# Side-chain swaps in an antibody Fv against ribosomal protein uS17

The surface covered by this antibody Fv lay mainly on the β-strands of small ribosomal subunit protein uS17 from Carboxydothermus hydrogenoformans. It mixed exposed aliphatic side chains with charged ones and extended into neighbouring loops. Every structure and binding outcome here came from computational prediction, not measurement.

Target sequence: MEKKKVQKIKIGRVVSDKMDKTVVVAVEELVSHPLYKKTIRRTKKFKAHDEHNACRTGDIVKIAETRPLSKEKRWRVVEIIERGKVLGEEENLETIEG

Starting Fv: VH: QVQLVQSGAEVKKPGASVKVSCKASGYTSTENTTHWVRQAPGQGLEWMGRIIWLLGVPKYAPRLQDRVTMTRDTSTSTVYMELSSLRSEDTAVYYCARLDYSGYDDVFVWGQGTTVTVSS VL: DVVMTQSPLSLPVTLGQPASISCKSSQSLDHSPYGISLNWFQQRPGQSPRRLIYKVSNRDSGVPDRFSGSGSGTDFTLKISRVEAEDVGVYYCMQRSPDQDTFGQGTRLEIK

Computed backbone of the complex, before any changes:
């Protein structure tokens, strides 16, 4: 285990865990509208490396910016903050058995 | 740098509800979770749950999940914890504590505590 | 549920002497794939808690180097190399997991 300085941190919900060592994480952001000064919510999806295949759809995870691991994967999972619920939150019970 | 200021002390009767607020000031970020922890007189710390700020998603301790609700208001940078069906054993100091991920190291900050007294 | 058990529950110590507090979990914490989230908190009399140690052995910002943490599996230890008067208070270990966080019952450190 090495101590590493992480560049950026995001928190989001895993929306796909179907790929080997890769999850898709939905991250909500608060951004200012260019013409109005109102804050709006926007969801972006990020591919993140899951070295241990430990994440499942519905999990809430902490991801950190890293060197590109592939053409689209520039993030890695560094913590599972919360497990998704087995029965309802994910709307698909079969994702739990992965 | 981040400061958490909680609402004032409350005295409640059994069966009532209490709602405690926790307002963040100073540097604020969206990458944080707020925990609620209570401490009965002369007792240790009990984790009640947490809420993830940006998602608004709570997770509750199993012993309390039927009675506790955590919410947040992004416009006021405030998190709320509501405990219903109060009993005398709910008499405690209620703390909010924020884990902030915005920097390179996690920062963990506690509010000043809110005394809730449930008198029969 | 992961139960965290501290010992001793009361720890009288002479100023300048070392102190050691044990925290044992009912389940191994080693199987966490992204590191062991075992933390130590200090609560001085009349104050809110503060974090001292995170992820077993990392000191939080502003925590003196006389505090150190160690351990793995189910056994974790907080050590104070030379106890000072300001160290009086109650010390708690806490595990953080995706399902819930749990605290130990606390260790009261007093100067004798």
């Amino acid at each position: 285990m090495e101590k590493k300085k992480v560049q950026k941190i995001k928190i989001g919900r895993v929306v796909s865990d179907k790929m080997d060592k890769t999850v898709v994480v939905a991250v909500e952001e608060l951004v200012s509208h260019p013409l109005y000064k109102k804050t709006i919510r926007r969801t972006k999806k990020f591919k993140a490396h899951d070295e241990h295949n430990a994440c499942r759809t519905g999990d809430i995870v902490k991801i950190a910016e890293t060197r590109p691991l592939s053409k689209e994967k520039r993030w890695r999972v560094v913590e599972i903050i919360e497990r998704g619920k087995v029965l309802g939150e994910e709307e698909n019970l079969e994702t739990i058995e992965g | 740098q981040v400061q958490l200021v909680q609402s004032g002390a409350e005295v409640k009767k059994p069966g009532a509800s209490v709602k405690v607020s926790c307002k963040a000031s100073g540097y604020t970020s969206t990458e944080n979770t707020t925990h609620w922890v209570r401490q009965a007189p002369g007792q240790g710390l009990e984790w009640m749950g947490r809420i993830i700020w940006l998602l608004g998603v709570p997770k509750y301790a199993p012993r309390l999940q039927d009675r506790v609700t955590m919410t947040r208001d992004t416009s006021t940078s405030t998190v709320y914890m509501e405990l219903s069906s109060l009993r005398s054993e709910d008499t405690a100091v209620y703390y909010c504590a924020r884990l902030d991920y915005s920097g390179y190291d996690d920062v963990f900050v506690w509010g000043q505590g809110t005394t809730v007294t449930v008198s029969s | 549920d992961v139960v965290m058990t501290q010992s001793p529950l009361s720890l009288p110590v002479t100023l300048g002497q070392p102190a050691s507090i044990s925290c044992k979990s009912s389940q191994s914490l080693d199987h966490s794939p992204y590191g062991i989230s075992l933390n130590w908190f200090q609560q001085r009399p009349g104050q809110s808690p503060r974090r001292l140690i995170y992820k077993v052995s990392n000191r939080d910002s502003g925590v003196p180097d006389r505090f150190s943490g160690s351990g793995s599996g189910t056994d974790f230890t907080l050590k104070i190399s030379r106890v000072e008067a300001e160290d009086v208070g109650v010390y708690y270990c806490m595990q953080r997991s995706p399902d819930q966080d749990t605290f130990g019952q606390g260790t009261r450190l007093e100067i004798k």

Binder residues are marked HC (heavy chain) or LC (light chain), and unmarked residues belong to the target. Numbering is sequential along each chain.

At the start, the CDR-H2 loop rested on Glu28, Leu30 and Ile60, while CDR-H3 touched Ile11 and Ile81 and formed a salt bridge with Lys62. The LC covered His52 and the strand from Val77 onward. Each mutant was made from, and compared with, the best design so far, called the reference.

## 1. LC p.Tyr34Val

The CDR-L1 swap LC p.Tyr34Val was predicted to be harmful. The tyrosine had hydrogen-bonded to Asp50 and lain against His52 and the stretch from Val77 to Ile80. With valine, the complex could not be modelled reliably, plausibly because this short side chain offered neither a ring nor a hydroxyl.

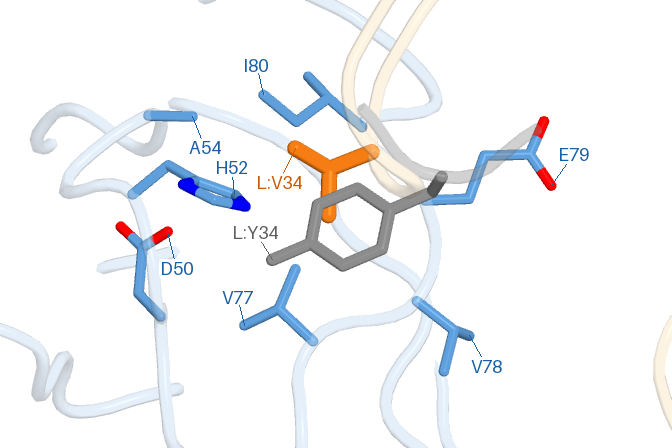
LC p.Tyr34Val, with the old side chain in gray, the new one in orange, and target residues including Asp50, His52 and Glu79 in blue. The close-ups each come from a single predicted structure, whose polar contacts are dashed; the text follows the consensus of the predictions, so the two can differ.

## 2. HC p.Lys59Arg

In CDR-H2, HC p.Lys59Arg was predicted to be neutral. Arginine kept the lysine's contact with Glu82 and added a salt bridge to it, as did HC Arg50. The extra charge pairing brought no clear advantage, and the starting design remained the reference.

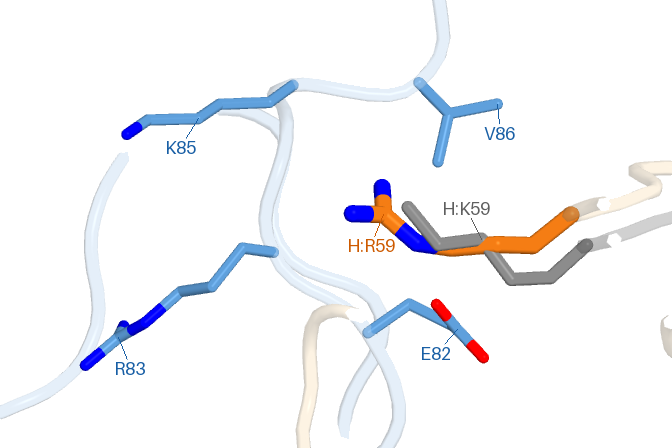
HC p.Lys59Arg beside target Glu82, Arg83, Lys85 and Val86.

## 3. LC p.Pro33Gln

LC p.Pro33Gln, in CDR-L1, was predicted to be harmless, and was not kept. Both residues touched His52 and Ala54 and hydrogen-bonded to His52 through their backbone, so these contacts apparently did not require the proline ring.

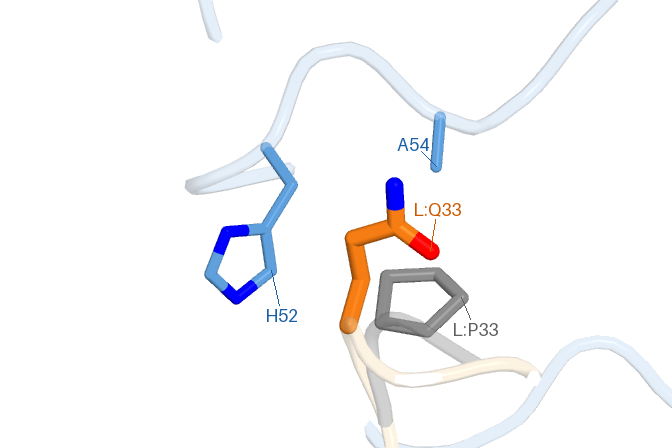
LC p.Pro33Gln with target His52 and Ala54.

## 4. HC p.Leu54Phe, HC p.Tyr104Asn and LC p.Tyr34Ile

Combining HC p.Leu54Phe, HC p.Tyr104Asn and LC p.Tyr34Ile was predicted to be deleterious. In the reference, HC Leu54 had touched Glu28 and Leu30, HC Tyr104 had met Lys5 and Val6, and LC Tyr34 had bonded to Asp50. The mutant gave no trustworthy binding arrangement. Losing LC Tyr34 was a likely contributor, given mutant 1, but the swaps could not be separated.

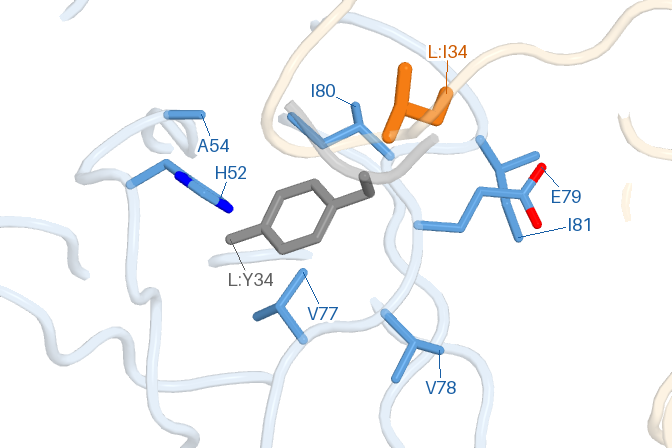
LC p.Tyr34Ile laid onto the earlier design's pose, near target His52, Ala54 and Val77 to Ile81.

## 5. HC p.Leu54Ile

The CDR-H2 swap HC p.Leu54Ile was predicted to be beneficial, and this mutant became the reference. Isoleucine still touched Glu28 and Leu30, although the hydrogen bond from its backbone to Arg41 was gone. Elsewhere, HC Tyr101 traded Ile81 for Ile9, and LC Pro98 left Arg83. Branching nearer the backbone may have suited this surface, but the contacts did not clearly explain the gain.

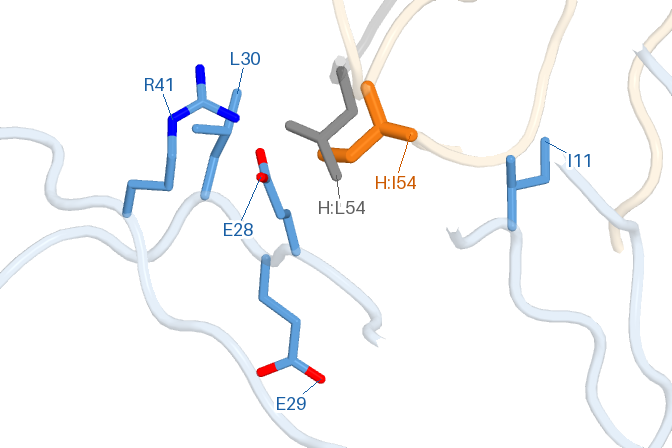
HC p.Leu54Ile among target Ile11, Glu28, Leu30 and Arg41.

## 6. HC p.Glu31Lys, HC p.Val57Trp and HC p.Lys59Ala

Together, HC p.Glu31Lys, HC p.Val57Trp and HC p.Lys59Ala were predicted to be severely harmful. In CDR-H1, the new lysine kept Ile11, lost Lys10 and bonded to the Glu28 backbone. In CDR-H2, tryptophan met Lys85 where valine had covered Ile60, and alanine gave up a marginal contact with Glu82.

The Fv shifted: HC Ile54 lost Leu30, while HC Arg50 and HC Ile52 exchanged Ile81 for Glu82. The bulky tryptophan may have displaced the loop, though no swap was tested alone.

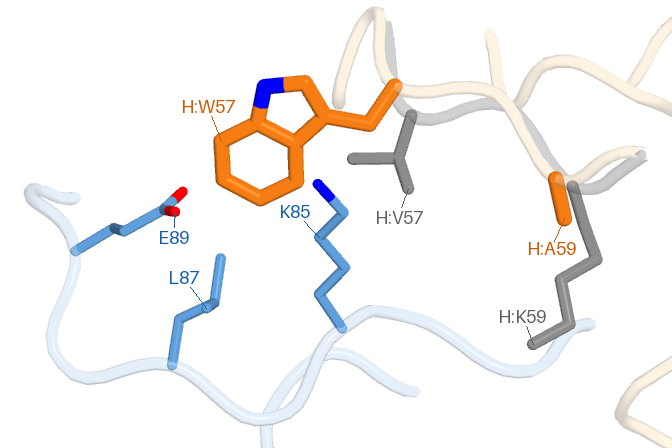
HC p.Val57Trp and HC p.Lys59Ala, with the old binder laid onto the new pose, near target Lys85, Leu87 and Glu89.

## 7. HC p.Gly56Asn

A helpful effect was predicted for HC p.Gly56Asn, which was carried forward. Neither residue at this CDR-H2 position held a lasting contact with the target, but HC Arg50 gained a salt bridge to Glu82. Asparagine, being less flexible than glycine, may have steadied the loop. The bridge alone was an incomplete explanation, since it had also appeared in neutral mutant 2.

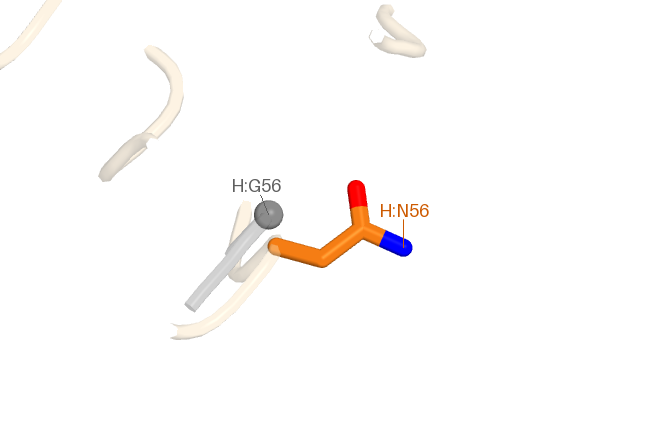
HC p.Gly56Asn, with no target residue near enough to draw.

## 8. HC p.Ser102Gly

In CDR-H3, HC p.Ser102Gly was predicted to be neutral. Neither serine nor glycine engaged the target consistently, so removing the side chain probably left the interface with little to gain or lose. Serine stayed.

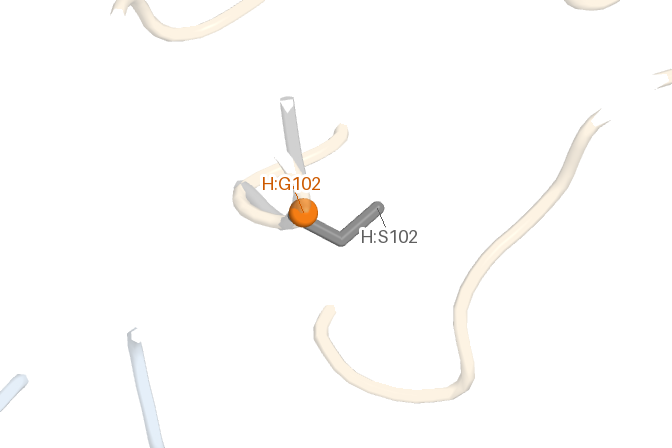
HC p.Ser102Gly, with no target residue within drawing range.

## 9. LC p.Tyr34Arg

LC p.Tyr34Arg was predicted to be deleterious. The tyrosine had bonded to Asp50 and the Glu51 backbone while resting on His52 and Val77 to Ile80, whereas arginine touched only Glu79. LC Pro33 also lost His52, and HC Glu31 lost Lys10 and Ile11. Despite the acidic surroundings, a flexible cation seemed unable to replace the ring and hydroxyl, which valine and isoleucine had also lacked.

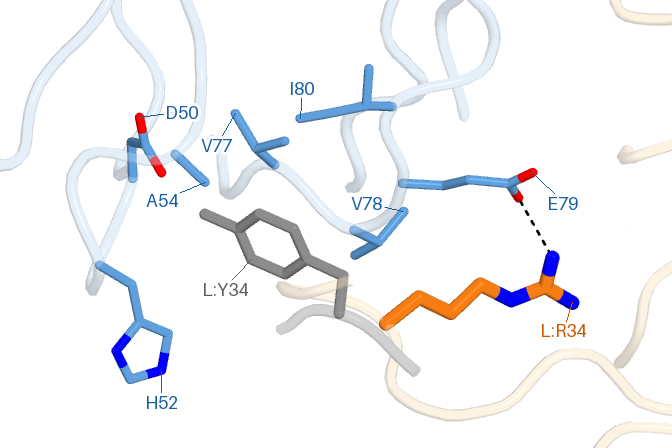
LC p.Tyr34Arg with target Asp50, His52, Ala54 and Val77 to Ile80.

## 10. HC p.Arg50Thr

The prediction for HC p.Arg50Thr, in CDR-H2, was a harmful one. Arginine had paired with Glu82, but the short, uncharged threonine made no stable contact. LC Pro98 gained Ile80 and LC Pro33 lost Ala54. The simplest inference was that this position needed reach and positive charge.

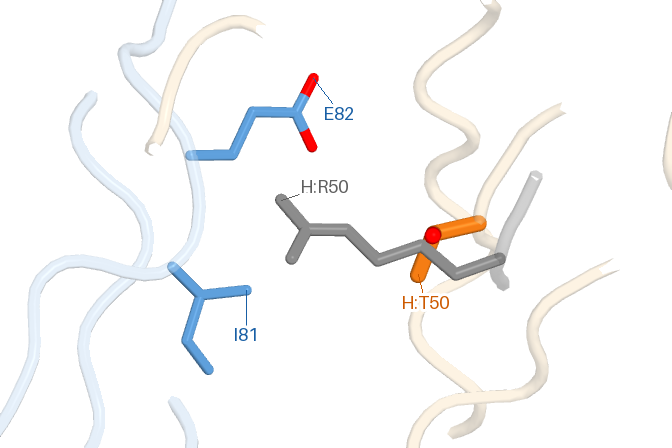
HC p.Arg50Thr beside target Ile81 and Glu82.

## 11. HC p.Glu31Leu, HC p.Leu55Tyr and LC p.Pro33Asn

The mutant carrying HC p.Glu31Leu, HC p.Leu55Tyr and LC p.Pro33Asn was predicted to be strongly deleterious. HC Tyr55 kept Glu28 and Ile60, adding Gly12 and a hydrogen bond to the Arg13 backbone. However, HC Leu31 lost Lys10, and LC Asn33 lost Ala54 while gaining a bond from its backbone to His52. Framework HC Thr74 also left Leu30, and HC Tyr104 left Val6. These scattered losses may have outweighed the gains, but no single swap could be blamed.

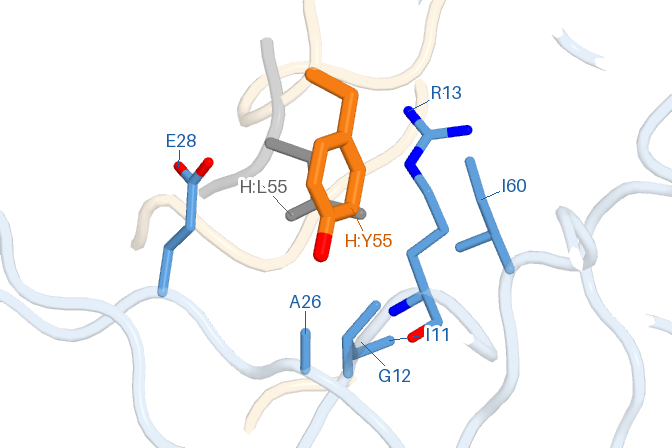
HC p.Leu55Tyr near target Gly12, Arg13, Glu28 and Ile60.

## 12. HC p.Asp105Thr

Removing a CDR-H3 charge with HC p.Asp105Thr was predicted to be harmless. Neither side chain had a persistent target partner, suggesting that the charge mattered little in this background. The reference kept its aspartate.

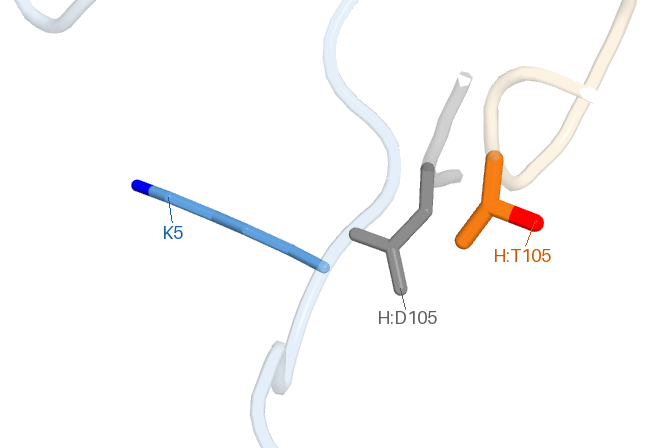
HC p.Asp105Thr with target Lys5.

## 13. HC p.Tyr104Asp

At the adjacent position, HC p.Tyr104Asp was predicted to be neutral and was not retained. Aspartate touched Val6 as tyrosine had, and HC Leu55 picked up Gly12. Unlike LC Tyr34, this tyrosine appeared to do a job that a small polar residue could take over.

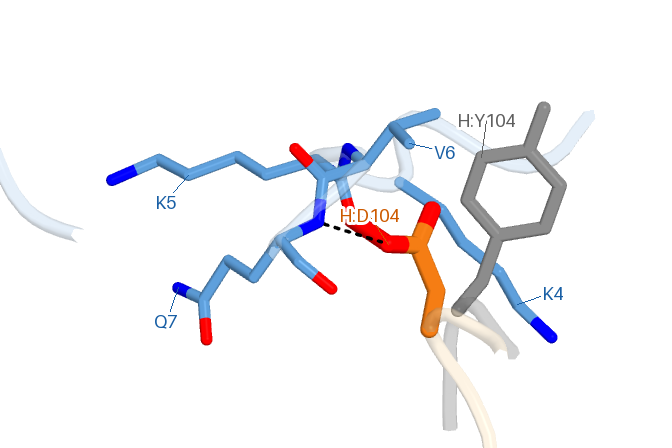
HC p.Tyr104Asp alongside target Lys4, Lys5, Val6 and Gln7.

## 14. HC p.Gly103Val, LC p.Ser32Asp and LC p.Ser37Tyr

As a group, HC p.Gly103Val, LC p.Ser32Asp and LC p.Ser37Tyr were predicted to be beneficial, and all entered the reference. None of the small original residues had engaged the target steadily. Now HC Val103 in CDR-H3 reached Gln7, while in CDR-L1, LC Asp32 met Ile80 and LC Tyr37 lay against Glu79. LC Arg96 also gained a hydrogen bond to the Ile80 backbone and contact with Ile81. Larger side chains probably filled unused space, though their individual shares remained unknown.

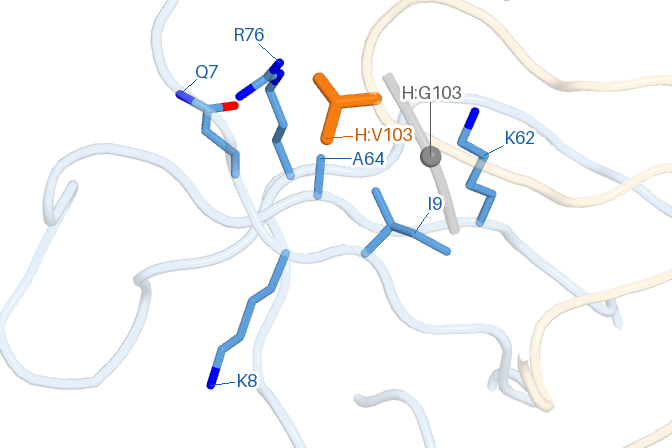
HC p.Gly103Val, with the old binder laid onto the new pose, near target Gln7, Lys8, Ile9 and Lys62.

## 15. HC p.Ile54Tyr

HC p.Ile54Tyr was predicted to be very harmful. Isoleucine had nestled against Ile11, Glu28 and Leu30, but tyrosine retained only Glu28. HC Trp53 and HC Thr74 lost Leu30 as well. The site seemed to suit a compact aliphatic residue better than a large ring, a reading compatible with mutant 5 and with the phenylalanine in mutant 4.

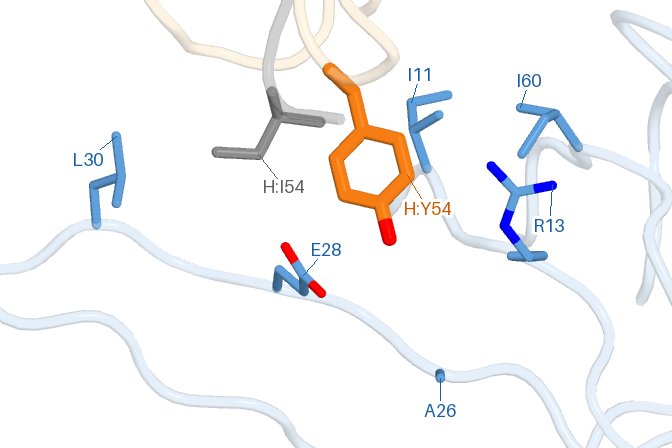
HC p.Ile54Tyr among target Ile11, Glu28, Leu30 and Ile60.

## 16. HC p.Ser102Trp

For HC p.Ser102Trp the predicted effect was neutral, leaving the reference unchanged. Serine had by now just grazed Ile9 and Lys62. Tryptophan reached Val6 and bonded through its backbone to Lys62, but HC Ile52 lost Ile81 and HC Trp53 lost Leu30. Gains and losses may have cancelled at a position that had also tolerated glycine.

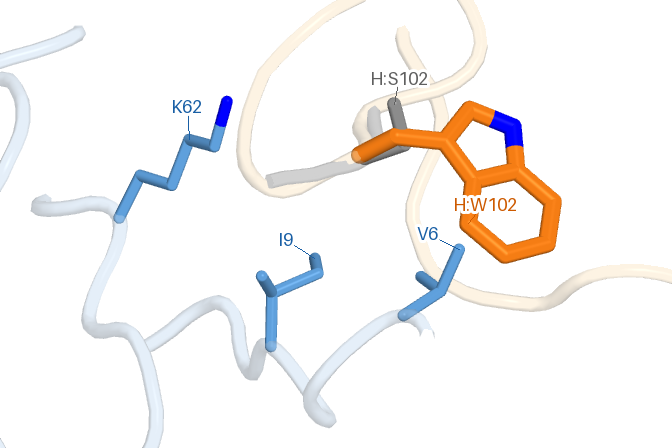
HC p.Ser102Trp with target Val6, Ile9 and Lys62.

## What the predictions favored

Mutant 14 was the best design overall, with predicted binding far better than that of the start. It carried HC p.Leu54Ile, HC p.Gly56Asn, HC p.Gly103Val, LC p.Ser32Asp and LC p.Ser37Tyr, and its interface was modelled with confidence.

Final Fv: VH: QVQLVQSGAEVKKPGASVKVSCKASGYTSTENTTHWVRQAPGQGLEWMGRIIWILNVPKYAPRLQDRVTMTRDTSTSTVYMELSSLRSEDTAVYYCARLDYSVYDDVFVWGQGTTVTVSS VL: DVVMTQSPLSLPVTLGQPASISCKSSQSLDHDPYGIYLNWFQQRPGQSPRRLIYKVSNRDSGVPDRFSGSGSGTDFTLKISRVEAEDVGVYYCMQRSPDQDTFGQGTRLEIK

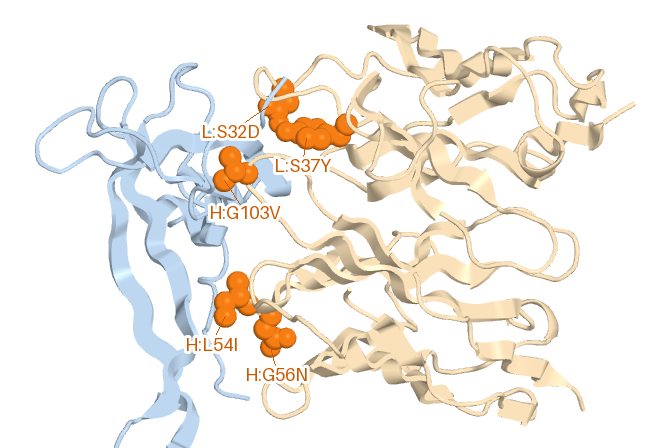
The whole final complex, with the target pale blue, the binder pale orange and side chains that differ from the start as orange spheres.

The predictions favored aliphatic CDR-H2 side chains over Ile11, Leu30 and Ile60, especially isoleucine at HC 54, with asparagine rather than glycine at HC 56. They also favored tyrosine at LC 34, spanning the Asp50 loop and the Val77 strand, and a long, positive side chain at HC 50 facing Glu82. The salt bridges from HC Asp106 to Lys62 and from LC Arg96 to Glu79 were present in the first and final designs but went untested. Valine at HC 103, aspartate at LC 32 and tyrosine at LC 37 were favored as a set, while HC 102, 104 and 105 tolerated the single swaps tried.

The changes to avoid, according to the predictions, were an aliphatic or basic residue in place of LC Tyr34, a short neutral one in place of HC Arg50, and a large ring at HC 54. Rings at HC 55 and 57 also deserved caution, although that evidence came only from combined swaps.